Side-chain swaps in a minibinder against Paramecium glutathione peroxidase

The target was glutathione peroxidase from Paramecium.

Target sequence: MGNSGIRKLWFLDSPVETPFKSIHEINVIDINKSEESLSQYKGQKVLIVNVAIDSPELNDQLNYLKSLPYPVLLFPKCDHTFTYQQIADKLQGFKVYQKVELNGQFTHPLYKFLKRQTPQLYDEKLANGRQIKQDFCKFLISEEGQPIKYLLQNEKL

Starting minibinder: QELTREQRRAVVRIMARIYREADGELTPGEIARAAFAEFVREMGEVDVRAFARYAHEVYERLERNSQ

This is the structural model for those sequences.
């Protein structure tokens, strides 16, 4: 199996089930390396967004997100081009977490939960079915911690 | 296909070094992928799913020990 075969296998999510029933059971690490519980958002809607700071859409997307009436939680995509300081500088004014894997063997537990709960992501051609393929995908989360709406980059609430 | 004892020792050694060098700037997946490349060069072919499962375990130990 060459490098392309290895990359394909890394994109397949682990079959291990997530133990969580709500985002409120999930802890995340913020960009300053502090652990936070998402239980702090019980009783209010929040928006969870994967972001790419090198995207030409960044400024338009951030301006749109600032206009929304929900707390917005930003999860930078995994890459090693940018330091956390560079990411923090580009995303100043937002709540920002450490970089996450959205797909593959090391998908972050939050995103495993979100994908499992989002039927729109299912692709019968994939062995384990669900991939996030765009930057600036948005999950609107209910007051009870359930994803209730999924938006692609160019879609608006 | 589980990893042998020798394979597990190599995963721990390689990941611990990469984890330290990363100094908090790499995700678990980035660390595991770098470790996998080095592991294959040193040890030869390995079952990717077995490697990934053990790499998850090793990463969590490294995180606990760093707190």
């Amino acid at each position: 199996m060459g490098n392309s075969g290895i990359r394909k296998l890394w994109f397949l999510d682990s079959p291990v089930e997530t133990p969580f029933k709500s985002i409120h059971e999930i802890n995340v690490i913020d960009i300053n390396k502090s652990e936070e519980s998402l239980s702090q958002y019980k009783g209010q809607k929040v928006l969870i967004v994967n972001v790419a700071i090198d995207s030409p859409e960044l400024n338009d997307q951030l301006n749109y997100l600032k206009s929304l009436p929900y707390p917005v939680l930003l999860f930078p995509k995994c890459d090693h081009t940018f330091t956390y300081q560079q990411i923090a500088d580009k995303l100043q004014g937002f709540k920002v977490y450490q970089k996450v894997e959205l797909n593959g063997q090391f998908t972050h537990p939050l995103y495993k939960f979100l994908k499992r709960q989002t039927p729109q992501l299912y692709d019968e051609k994939l062995a384990n079915g669900r991939q996030i393929k765009q930057d600036f995908c948005k999950f609107l989360i209910s007051e009870e911690g359930q994803p209730i709406k999924y938006l692609l980059q160019n879609e608006k609430l | 296909q589980e990893l042998t004892r020798e394979q597990r020792r190599a995963v721990v050694r390689i990941m611990a070094r990469i984890y330290r060098e990363a100094d908090g700037e790499l995700t678990p997946g980035e660390i595991a992928r770098a470790a996998f490349a080095e592991f294959v060069r040193e040890m030869g072919e390995v079952d990717v799913r077995a490697f990934a499962r053990y790499a998850h375990e090793v990463y969590e130990r490294l995180e606990r020990n760093s707190q």

All structures and binding outcomes here were predicted from modeled complexes, and none was measured.

The Ala32Tyr mutant showed greatly reduced predicted binding to the target. In the binder's second helix, Ala32 had rested against the target's Phe106, and with tyrosine there the binder could not be placed reliably. A phenol ring probably needed far more room than the methyl group it replaced.

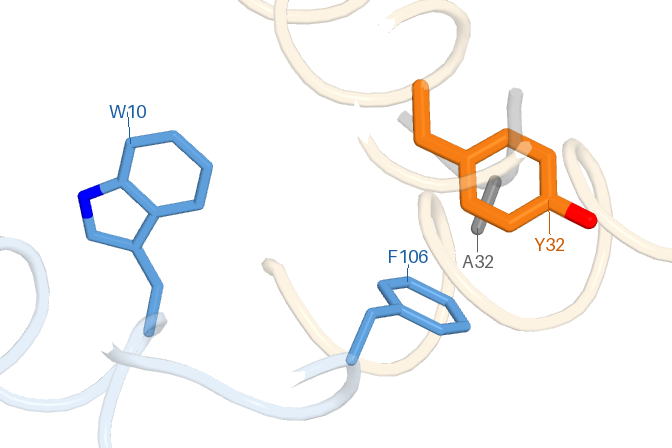
Ala32Tyr beside the target's Trp10 and Phe106, with the old side chain in gray, the new one in orange and target residues in blue. Throughout, dashed lines are the polar contacts of just the one model drawn; only those that persist from model to model count as bonds in the text.

Arg49Ile yielded a binder predicted to grip the target about as firmly as the parent, the best design so far. Arg49, in the third helix, only grazed the target's Leu12 and Gln105, and isoleucine grazed Gln105 alone. Trading one marginal contact for another seemed to matter little, and the swap was not kept.

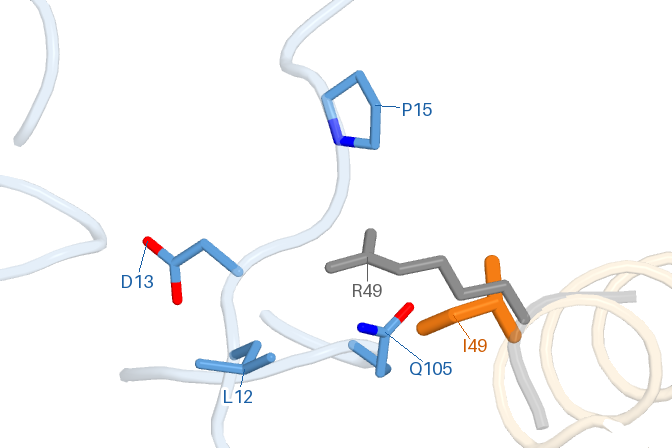
Arg49Ile with the target's Leu12, Asp13, Pro15 and Gln105.

With Pro28Lys, binding was expected to be comparable to the parent's. Pro28, at the start of the second helix, lay against the target's Phe106, as did lysine, whose methylene chain may have stood in for the proline ring. Proline stayed.

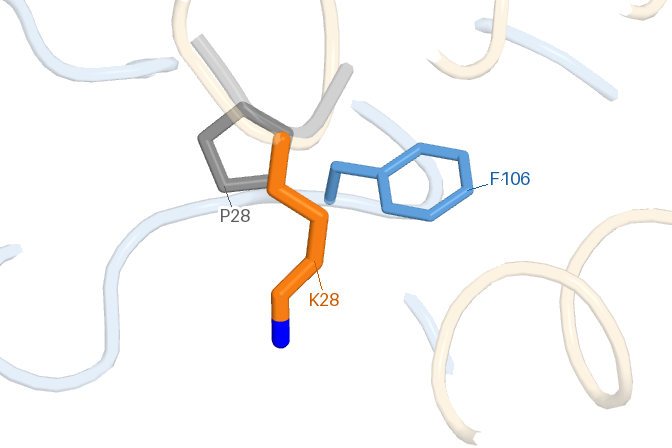
Pro28Lys next to the target's Phe106.

In the Ala52Asp mutant, modeled recognition of the target was poorer than in the parent. Ala52, in the third helix, had nestled against the target's Trp10 and Gln105, whereas aspartate left the binding arrangement uncertain. The cost of burying a carboxylate beside an indole ring was a plausible cause.

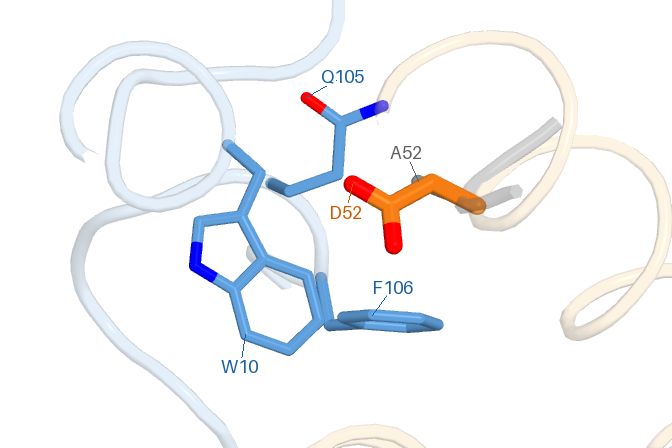
Ala52Asp with the target's Trp10, Gln105 and Phe106.

The Phe36His mutant showed improved predicted binding and became the parent. Phe36, in the second helix, had touched the target's Ile6 and Trp10, and histidine kept only Trp10. A smaller, more polar ring may have suited this spot, but the contacts alone did not explain the gain.

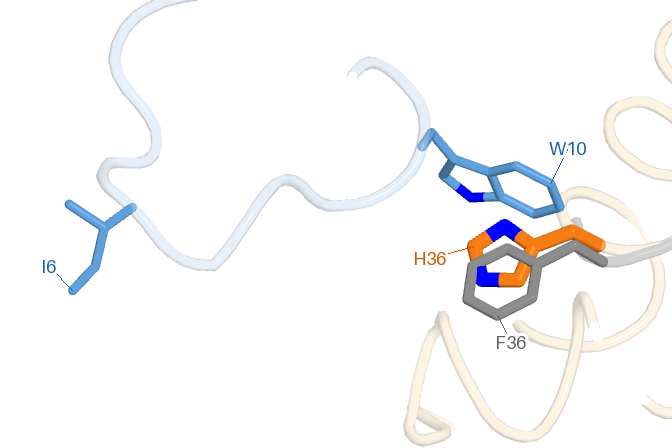
Phe36His beside the target's Ile6 and Trp10.

Ala32Ile yielded a binder computed to hold the target far less firmly than the parent did. Alanine now sat against both Trp10 and Phe106 of the target, and isoleucine gave no convincing complex. Since an aromatic and a branched aliphatic side chain had both fared badly, the likely limit was space.

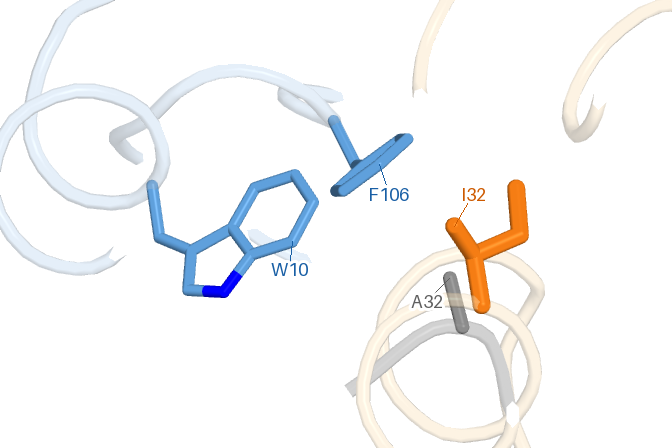
Ala32Ile with the target's Trp10 and Phe106.

With Pro28Phe, binding was expected to be much poorer. Proline's contact with the target's Phe106 gave way to a model with no dependable placement of the binder. Flexible lysine had been tolerated here, so the rigid bulk of a phenyl ring may have been the difficulty.

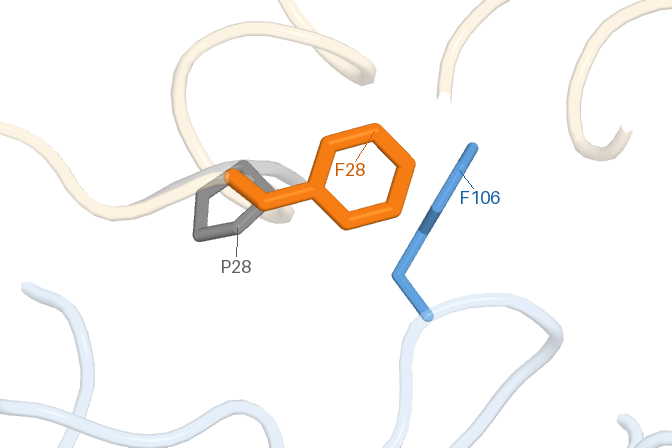
Pro28Phe next to the target's Phe106.

In the Glu25Val mutant, predicted recognition fell far below the parent's. From the loop before the second helix, Glu25 had leaned on the target's Thr83 and hydrogen-bonded to the backbone of its Tyr84. Valine's short, nonpolar side chain could make no such bond, which may explain why no well-defined complex emerged.

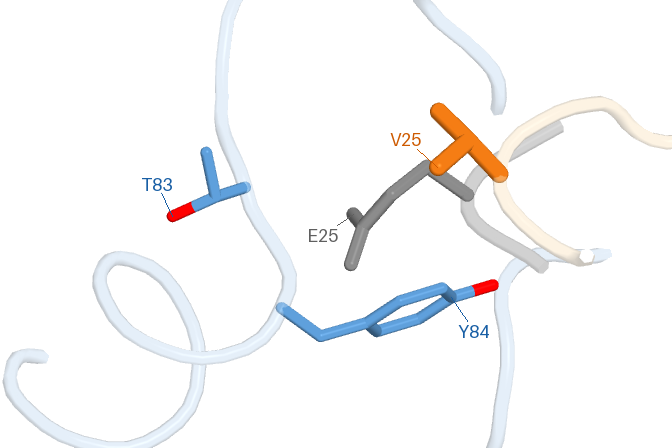
Glu25Val with the target's Thr83 and Tyr84.

The Arg49Leu mutant showed improved binding in the model and was carried forward alongside His36. Where arginine had merely brushed the target's Leu9 and Gln105, leucine settled against both. Elsewhere, the backbone of the binder's Gly29 gained a hydrogen bond to the target's Glu101. Isoleucine had brought no gain in the earlier parent, so leucine's shape probably counted as well as its hydrophobicity.

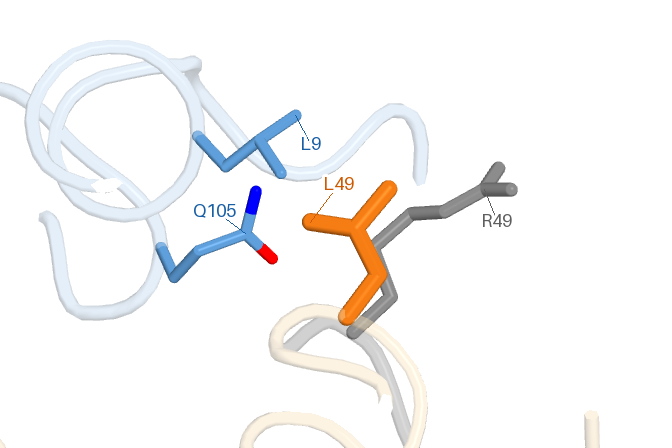
Arg49Leu beside the target's Leu9 and Gln105.

Leu49Tyr yielded a binder with a much weaker predicted grip than its parent's. Tyrosine still lay against the target's Leu9 and Gln105, so the contacts did not account for the drop. Its broad, stiff ring may have fitted less comfortably than the nonaromatic side chains tried here.

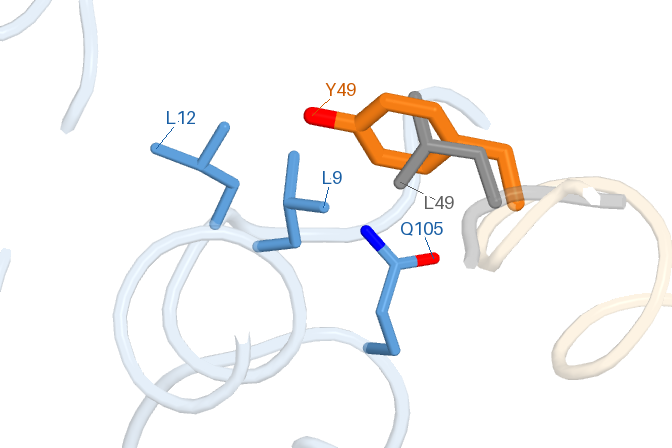
Leu49Tyr with the target's Leu9, Leu12 and Gln105.

With His56Ala, binding was expected to be poorer. His56, in the third helix, had both touched the target's Phe106 and hydrogen-bonded to the backbone of its Gln105. Alanine kept the Phe106 contact but lost the bond, suggesting that the imidazole's polar interaction contributed something beyond packing.

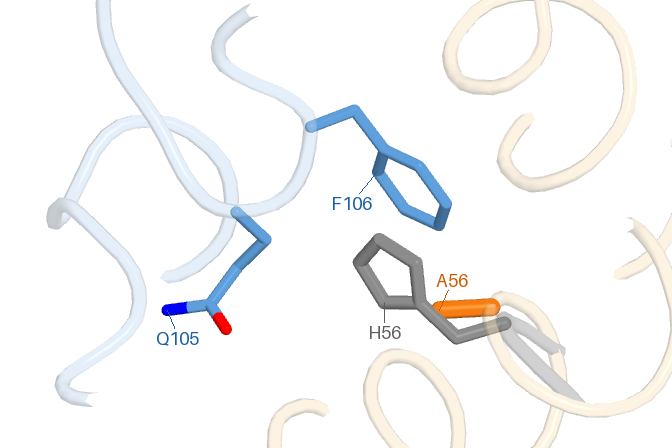
His56Ala beside the target's Gln105 and Phe106.

In the Arg33Phe mutant, computed recognition was poorer than in the parent. Arg33, in the second helix, had lain against the target's Trp10 while forming a salt bridge with its Glu101. Phenylalanine met the target's Arg7, Trp10 and Phe11 but had no charge to pair. The binder also lost the bond from Gly29 to Glu101 and the packing of Leu49 against Leu9 and of Ala52 against Trp10. A new salt bridge from the binder's Glu30 to the target's Lys99 apparently did not compensate.

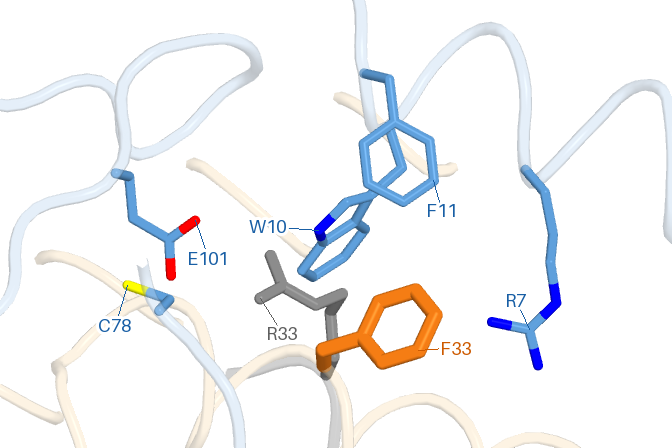
Arg33Phe among the target's Arg7, Trp10, Phe11, Cys78 and Glu101.

The Glu63Tyr mutant showed stronger predicted binding and became the parent, retaining His36 and Leu49. Glu63, near the end of the third helix, had made no lasting contact with the target, whereas tyrosine reached the target's Ile29. The ring probably extended the interface onto a nonpolar side chain that offered little to a carboxylate.

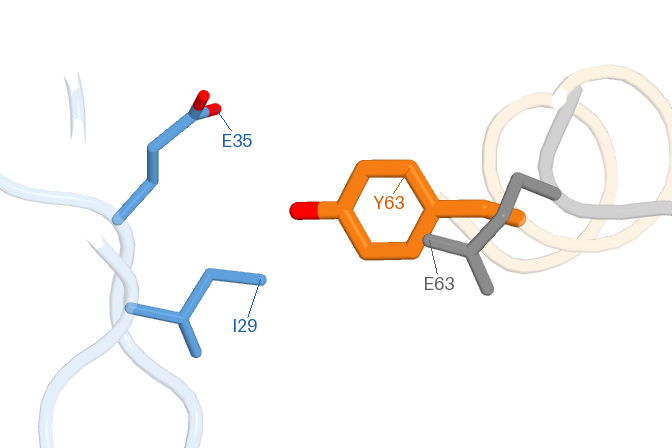
Glu63Tyr with the target's Ile29 and Glu35.

Pro28Ala yielded a binder predicted to grip far less firmly than the parent. Alanine still touched the target's Phe106, but the binder's Asp23 and Gly29 lost their backbone hydrogen bonds to the target's Lys33 and Glu101, respectively, and Tyr63 came away from the target's Ile29. Lysine's earlier tolerance argued against a strict need for proline's rigidity. Alanine may instead have been too small to keep the binder seated in the same way.

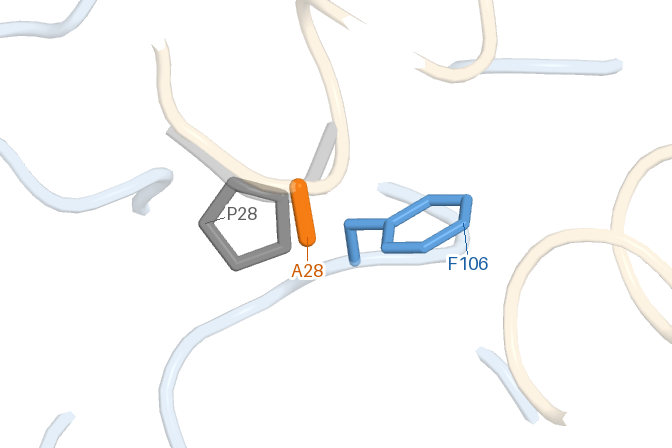
Pro28Ala next to the target's Phe106.

With Tyr19Phe, binding was expected to be about the same. Neither ring at this position in the first helix made a consistent contact with the target, so removing the hydroxyl presumably changed little at the interface. The parent kept its tyrosine.

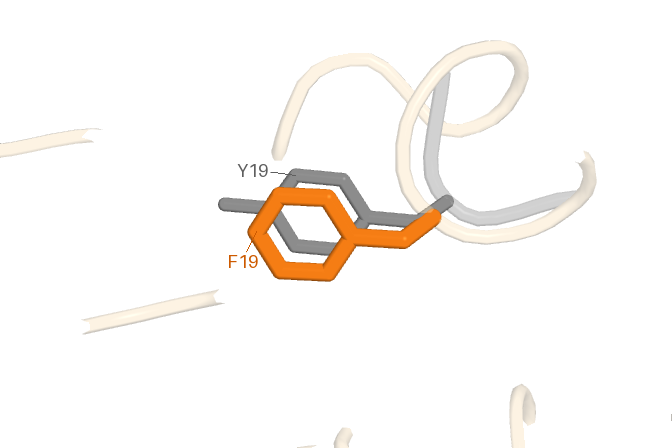
Tyr19Phe, with no target residue near enough to be drawn.

In the Arg33Met mutant, modeled recognition was much poorer than in the parent. Methionine preserved the contact with the target's Trp10 but gave up the salt bridge to its Glu101. The backbone bonds from the binder's Asp23 and Gly29 disappeared, as did Leu49's contact with the target's Leu9, although the binder's Glu30 again paired with the target's Lys99. Both uncharged replacements had kept Trp10 and still lost ground, pointing to arginine's charge as the likely missing feature.

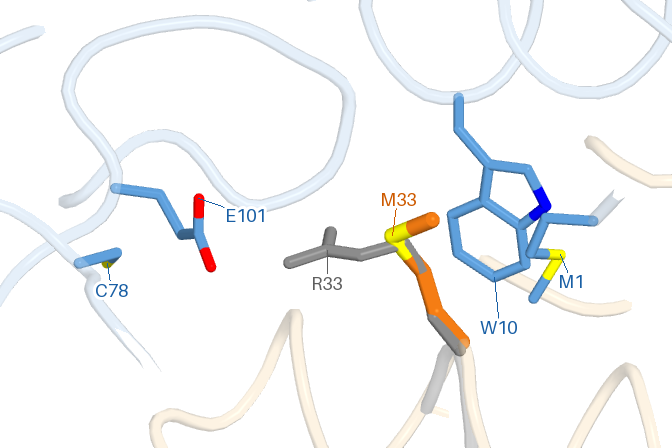
Arg33Met among the target's Met1, Trp10, Cys78 and Glu101.

The Tyr63Asn mutant showed reduced predicted binding and was set aside. Short, polar asparagine lost tyrosine's contact with the target's Ile29 and found no stable partner of its own. It resembled the original glutamate in this, supporting the inference that the position helped by covering Ile29.

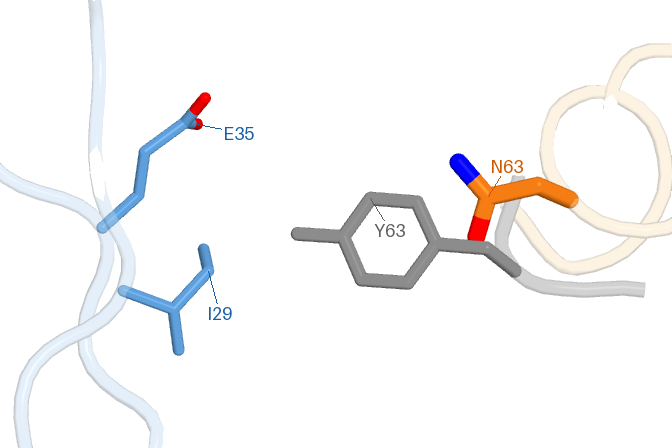
Tyr63Asn with the target's Ile29 and Glu35.

The best design overall was Phe36His/Arg49Leu/Glu63Tyr. It was predicted to bind far better than the starting minibinder, and its interface was modeled with confidence.

Final sequence: QELTREQRRAVVRIMARIYREADGELTPGEIARAAHAEFVREMGEVDVLAFARYAHEVYERLYRNSQ

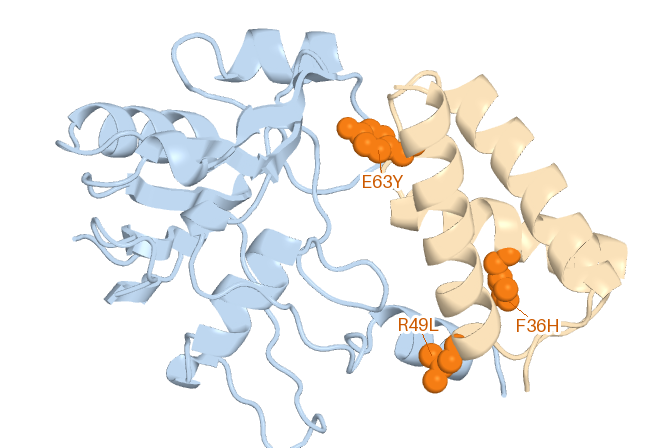
The whole final complex, with the target in pale blue, the binder in pale orange and the side chains changed from the start as orange spheres.

Taken together, the predictions favored a binder that fitted its second and third helices closely around the target's Trp10 and Phe106. In the final model, the binder's Ala32, Arg33, His36, Val48, Phe51 and Ala52 surrounded Trp10, while Pro28, Ala32 and His56 met Phe106. Alanine was preferred at binder positions 32 and 52, and proline at 28, where lysine was also tolerated in the starting design. The gains came from histidine over phenylalanine at 36, leucine at 49 against the target's Leu9 and Gln105, and tyrosine at 63 against its Ile29.

The predictions also favored keeping the polar links around that packing: the binder's Arg33 to the target's Glu101, Glu25 to the target backbone at Tyr84, and His56 to the target backbone at Gln105. The binder's Thr27, Gly29 and Glu30 also hydrogen-bonded to Glu101, though no swap tested them. The changes to avoid, by these predictions, were bulk at 32, aspartate at 52, phenylalanine or alanine at 28, tyrosine at 49, a short polar side chain at 63, and nonpolar replacements at 25, 33 or 56.